Designing a nanobody against a GntR family transcriptional regulator

The target is a GntR family transcriptional regulator from Floricoccus.

Target sequence: MEFTKNSPIYQQIMEYIKHDIVAGKLEKDEKIPSVRELAVELSVNPNTVQHALSELERENILKSKRGLGRFVTDDEGIIKNMKKEEVKDLVENFTKTIKSLGFDLEETTSLVEEYFKGE

Starting nanobody, numbered sequentially along the chain: EVQLVESGGGLVQTGDSLRLSCAASGSTFTPLEMAWFRQAPGKQRELVARVDRYGRTDYADFAKVRFTISRDTAKQTVYLQMSSLRPEDTAVYYCAVRQFNKEYWGQGTQVTVSS

This is the structural model for those sequences.
């Protein structure tokens, strides 16, 4: 996934945070830094950060705890779904291509497993 | 604040290999991009190689065959494996990291390749 200059900045911040949740850099139930801290680290307007964090709360990806700040969801189902969405287009294109070459599921699974072990 | 610690530079002979590393600390998020640049005396700083957070790489023409960039996301570290070094590779090598809208630069590490 690439950032584009055509999307609103708050959406780009949302995607940046979502990627790190999917990749495990931000773990479930982990506290998110304050709006002020994020604005400094990312070099963006605090109001834009606030907007992005509020939207992530609306999507249930972040949760607020009164007086304690915002935290990554501890709902593994939400995180698992985010992982699937992150790679959806890649998997769809891969599957179409490999089927066109005559591979079946068992052959494809064996090949993928081999490459995972090989790095 | 993101801090960059570079290592691996030094004096080597033509034909030698050298591995540069740069560890990024203090970042909340995975940097969008990590890169190596170099600057020889009297010349402009130039890109050597870069790698984004998905592992996609881009190399300058002079680096395509002899240099390999990689990153370890768990350690937030970027590497530059340099092989078959030549005197013209002599330069200060800089690590750079892009954290959304903000760029961070290392202090540079000297690489000197003798004949």

All structures and binding outcomes here come from prediction, and none were measured.

1. What does P31F do in the binder's CDR1? The variant is predicted to bind better. Like the proline, Phe31 only grazes target Tyr16, so its contacts do not explain the gain. Replacing a rigid proline may let the loop settle differently: binder Phe29 now reaches target Glu41, although some CDR3 contacts are lost. The edit is kept.

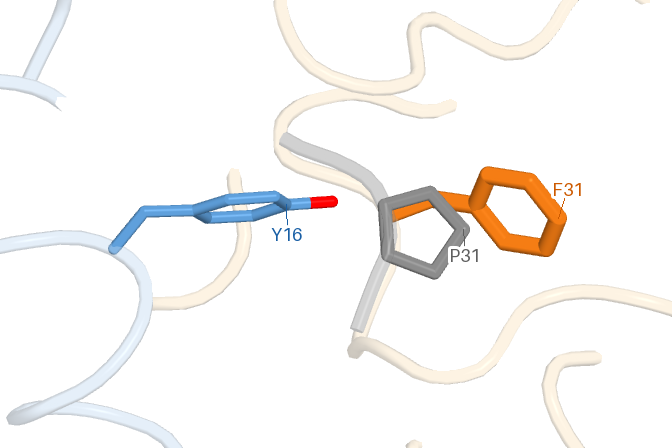
P31F beside target Tyr16, with the old side chain gray, the new one orange and target residues blue. Only one of the repeated predictions is pictured each time, with dashes for its possible hydrogen bonds; the text counts only contacts that most of the models share.

2. How does T30I+N101D+K102N fare? Predicted affinity is about unchanged, so the best design so far stands. The binder shifts, and Ile30 loses the threonine's hydrogen bonds to target Tyr16 and Asp20. In CDR3, Asp101 meets target Ile9 and Asn102 hydrogen-bonds to target Ser43, which may offset the losses.

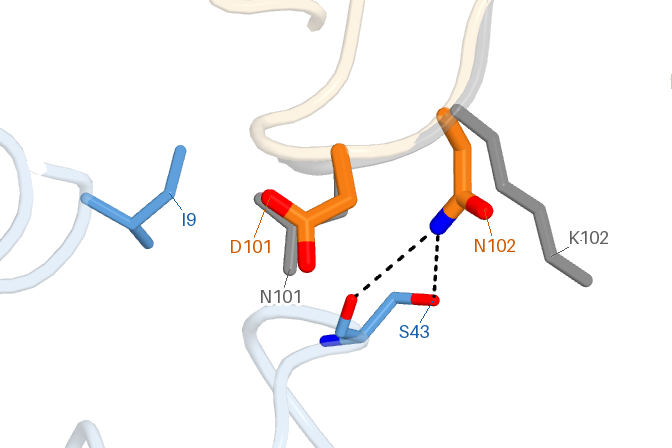
K102N and N101D near target Ile9 and Ser43, with the old binder laid onto the new pose.

3. What follows from F29L+L32I+R56S? Predicted affinity falls sharply, and no reliable complex emerges. Binder Phe29 had nestled among target Tyr16, Ile17, Leu26, Leu38 and Leu42. Leucine may underfill that hydrophobic pocket, but the other edits could also be responsible.

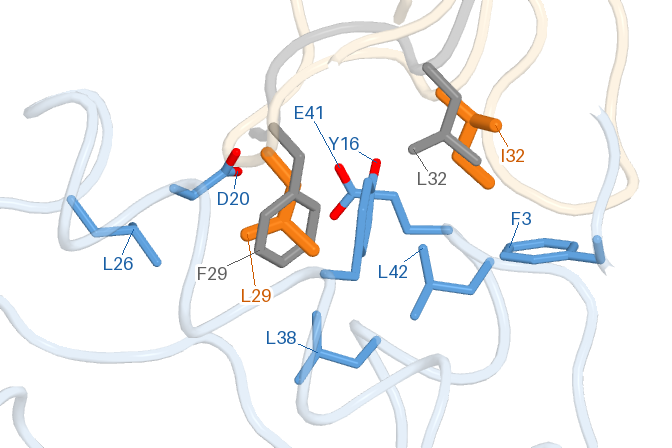
F29L and L32I, with target residues including Tyr16, Leu26, Leu38 and Leu42.

4. What about Y54M+Q99L+K102Q? The modelled interaction gets stronger, and all three edits carry forward. In CDR2, Met54 gives up the tyrosine's hydrogen bond to target Glu86. In CDR3, Leu99 rests against target Glu41 instead of hydrogen-bonding to it, Gln102 bonds to target Ser43, and Asn101 regains a backbone pairing with target Leu42. A better-seated CDR3 is plausible, though no single edit can be credited.

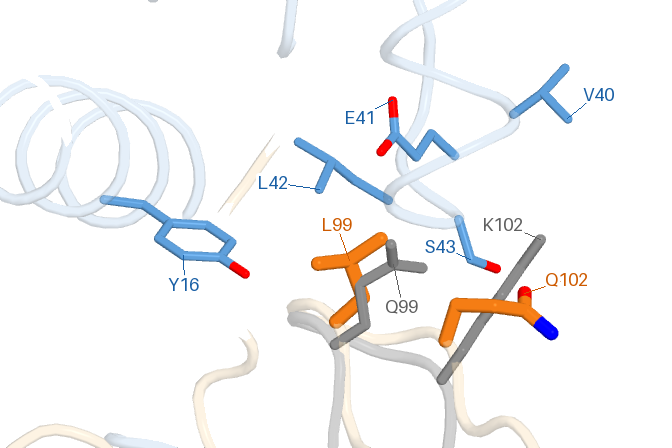
K102Q and Q99L near target Val40, Glu41, Leu42 and Ser43.

5. Where does T30F+Q102K lead? This variant is predicted to bind much worse, with no dependable placement on the target. It removes the side-chain hydrogen bonds from binder Thr30 to target Asp20 and from binder Gln102 to target Ser43. Earlier designs tolerated Lys102, so the combination may matter.

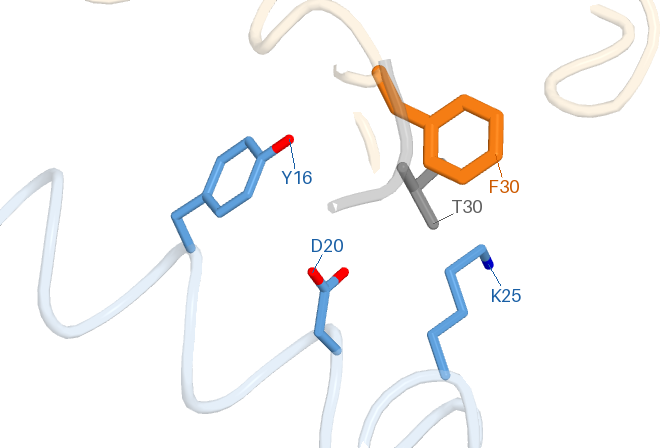
T30F near target Tyr16, Asp20 and Lys25.

6. How does the design respond to S27D+T30Y+N101G? Predicted affinity decreases steeply, and the binder's position becomes uncertain. Binder Ser27 had bonded through its backbone to target Lys25, Thr30 to target Asp20, and Asn101 to target Leu42 and Ser43. Glycine could loosen CDR3 while the other edits disturb CDR1, but their effects cannot be separated.

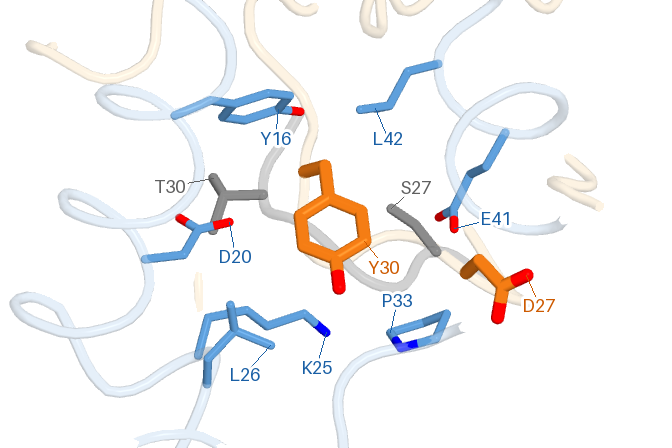
T30Y and S27D laid onto the earlier pose, near target Asp20, Lys25 and Glu41.

7. What happens with L32T alone in CDR1? It is predicted to impair binding greatly. Binder Thr32 still touches target Tyr16 and even adds hydrogen bonds to it, so the contacts do not account for the drop. Leucine's shape and nonpolar surface probably suit the aromatic ring better.

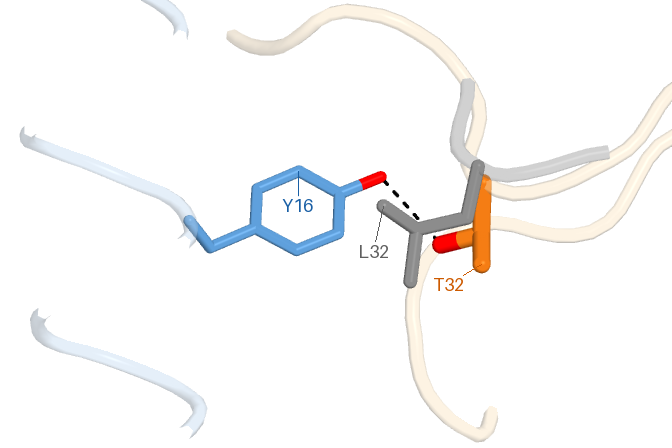
L32T beside target Tyr16.

8. What is the effect of L32V+R98V+F100L? The modelled interaction gets much weaker, leaving no trustworthy pose. Binder Leu32 had touched target Tyr16, and Arg98 target Phe3. Binder Phe100 had filled a pocket formed by target Ile9, Gln12, Ile13, Tyr16, Leu42 and Val44. All three side chains shrink, probably leaving gaps.

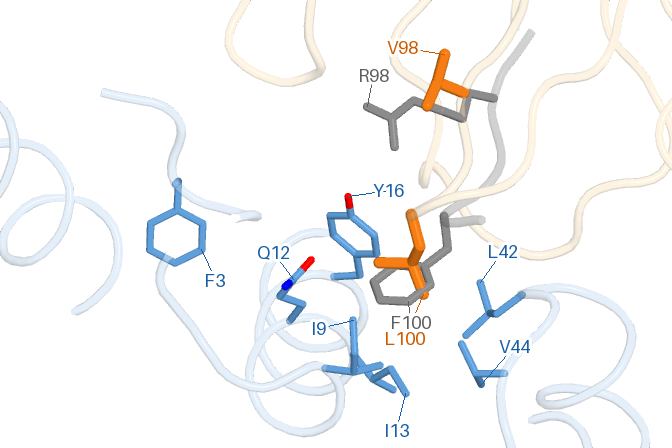
F100L and R98V, with target residues including Phe3, Ile13, Tyr16 and Leu42.

9. How does F29V+L99Q compare? Predicted affinity falls a long way, and the complex cannot be modelled with confidence. Earlier designs accommodated binder Gln99, so suspicion rests on Val29, which seems too short to span the pocket between target Tyr16 and Leu38.

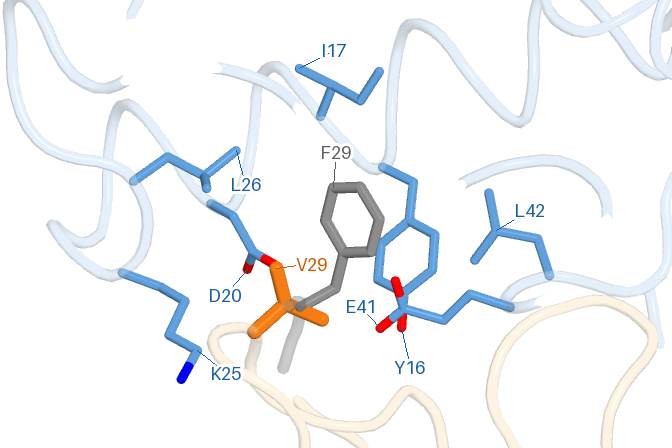
F29V laid onto the earlier pose, near target Tyr16, Ile17, Leu26 and Leu42.

10. What comes of L32M+R53K+L99Q? The variant is predicted to bind far worse and finds no convincing position. In CDR2, Arg53 had lain against target Tyr16, hydrogen-bonded to His19 and formed a salt bridge with Asp20. Lysine keeps the charge but lacks the flat, branched tip that may permit all this at once. Losing binder Leu32 or Leu99 could also contribute.

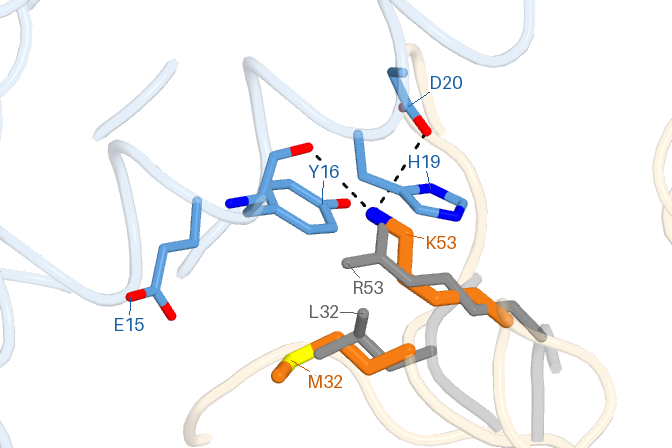
R53K and L32M near target Glu15, Tyr16, His19 and Asp20.

11. And F31M+R50A+F100L? Predicted affinity decreases greatly, with no reliable docking. Binder Phe31 had little contact with the target and Arg50 nothing lasting. That points to the loss of Phe100 from its pocket, although the other edits might alter loop shape.

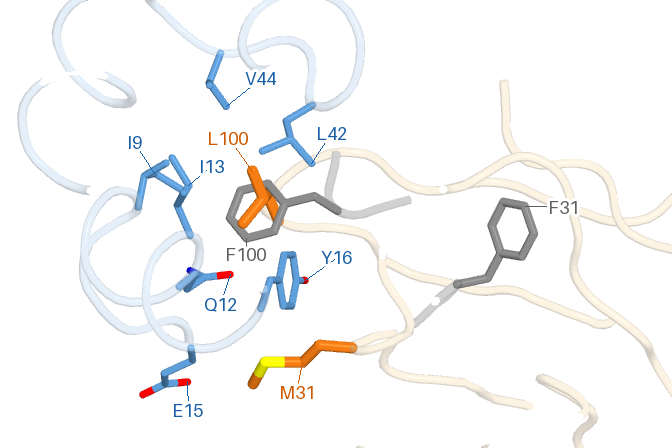
F100L and F31M, with target residues including Ile9, Ile13, Tyr16 and Val44.

12. What does T28F+L99I bring? The pair is predicted to impair binding severely. In CDR1, Phe28 gains nonpolar contact with target Leu26 and Ile32 but loses the threonine's side-chain hydrogen bond to target Glu41. Binder Ile99 touches target Tyr16 rather than Glu41. Binder Phe29 loses contact with target Asp20 and Leu26, suggesting that its bulky new neighbour displaces it.

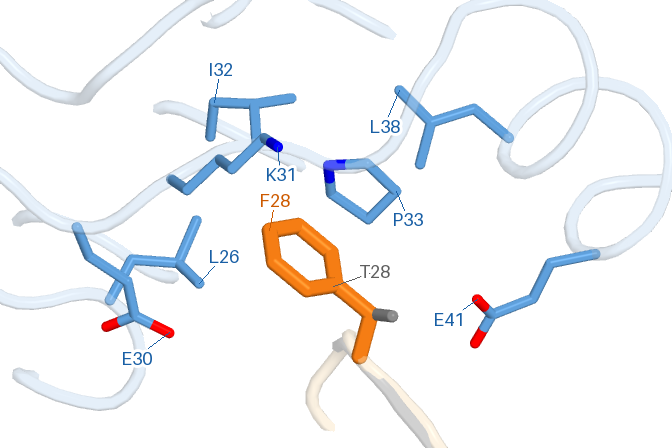
T28F, with target residues including Leu26, Ile32, Pro33 and Glu41.

13. How does T30F+R56I turn out? Predicted affinity rises, and both edits join the best design so far. Binder Phe30 keeps the backbone hydrogen bonds to target Tyr16 and Asp20 while laying its ring against Asp20, Ala23 and Lys25. Binder Gln102 also gains contacts with target Val40 and Glu41. Position 56 in CDR2 makes no lasting contact before or after, so the ring is the likelier contributor. Its different fate alongside Q102K suggests that it depends on the accompanying edit.

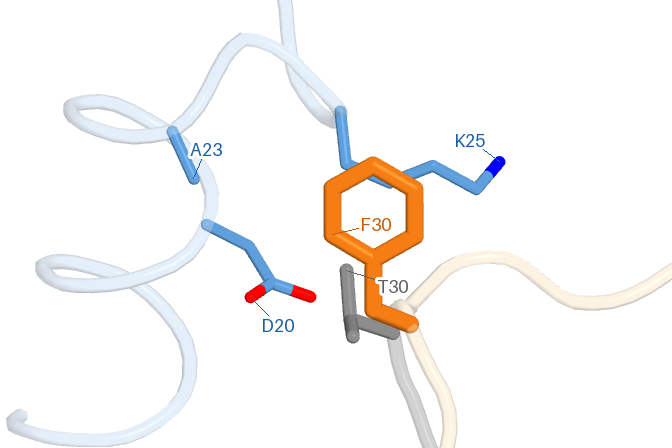
T30F near target Asp20, Ala23 and Lys25.

14. What results from F30P+F100M? The modelled interaction gets far weaker, and the binder shifts. Pro30 has neither the ring nor a backbone NH, and its contacts with target Asp20, Ala23 and Lys25 disappear. Binder Met100 occupies much of the phenylalanine's pocket but no longer reaches target Ile9. Either change could unseat the binder.

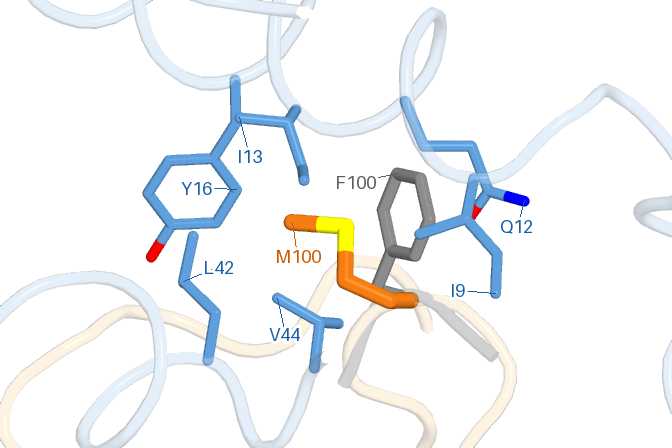
F100M near target Ile9, Ile13, Tyr16 and Leu42, with the old binder laid onto the new pose.

15. What does T28R+F29L+F100L do? It is predicted to bind much worse. Binder Arg28 keeps the backbone hydrogen bond to target Glu41 but not the side-chain one. Binder Leu29 loses target Ile17, Leu38 and Leu42, while Leu100 retains only target Tyr16 and Leu42. Both leucines appear too small for their pockets.

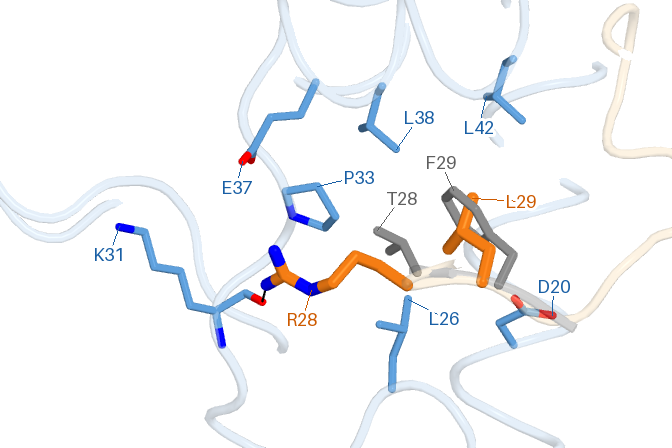
F29L and T28R, with target residues including Leu26, Pro33, Leu38 and Leu42.

16. What happens with G26D alone in CDR1? Predicted affinity falls steeply, and no credible pose remains. Binder Gly26 only brushed target Glu41, so lost contact explains little. The loop may need glycine's backbone freedom, or aspartate may be repelled by that glutamate.

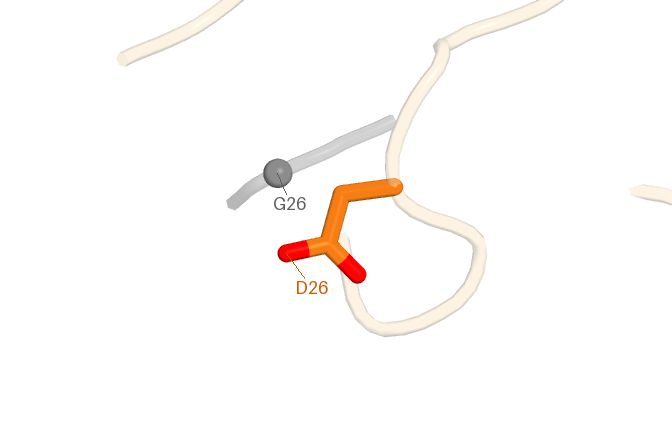
G26D laid onto the earlier pose, with no target residue close enough to draw.

17. How does F29L+F30S+L32P fare? Predicted affinity decreases sharply as the binder shifts. Leu29 loses target Ile17, Leu26 and Leu38, and Ser30 keeps only a backbone hydrogen bond to target Tyr16. Binder Pro32 still touches Tyr16 but may distort CDR1.

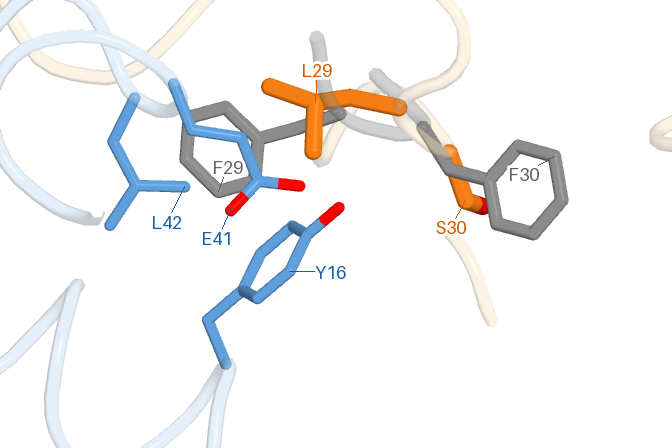
F29L and F30S near target Tyr16, Glu41 and Leu42, with the old binder laid onto the new pose.

The best design overall comes from variant 13 and carries T30F+P31F+Y54M+R56I+Q99L+K102Q. It is predicted to bind far better than the start, with a confidently modelled interface.

Final nanobody: EVQLVESGGGLVQTGDSLRLSCAASGSTFFFLEMAWFRQAPGKQRELVARVDRMGITDYADFAKVRFTISRDTAKQTVYLQMSSLRPEDTAVYYCAVRLFNQEYWGQGTQVTVSS

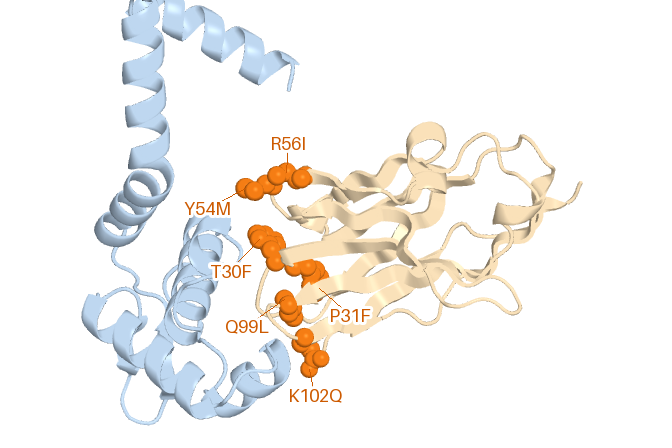
The final complex, with the target pale blue, the binder pale orange and side chains that differ from the start as orange spheres.

The predictions favor phenylalanines at binder positions 29 and 100, filling the hydrophobic pockets that share target Tyr16 and Leu42. They also favor binder Leu32 against Tyr16, and Arg53 beside target His19 and Asp20. Binder position 30 does best with a backbone free to hydrogen-bond and, in a suitable background, a phenylalanine over target Ala23 and Lys25. Along the target's Val40 to Ser43 stretch, the preferred binder residues are a nonpolar Leu99 and the hydrogen-bonding Thr28, Asn101 and Gln102.

The clearest things to avoid are aspartate in place of binder Gly26 and threonine in place of Leu32, each predicted to impair binding greatly on its own. Smaller or nonaromatic residues at 29 and 100, and bulky ones at 28, are also disfavored, though they were tried only alongside other edits.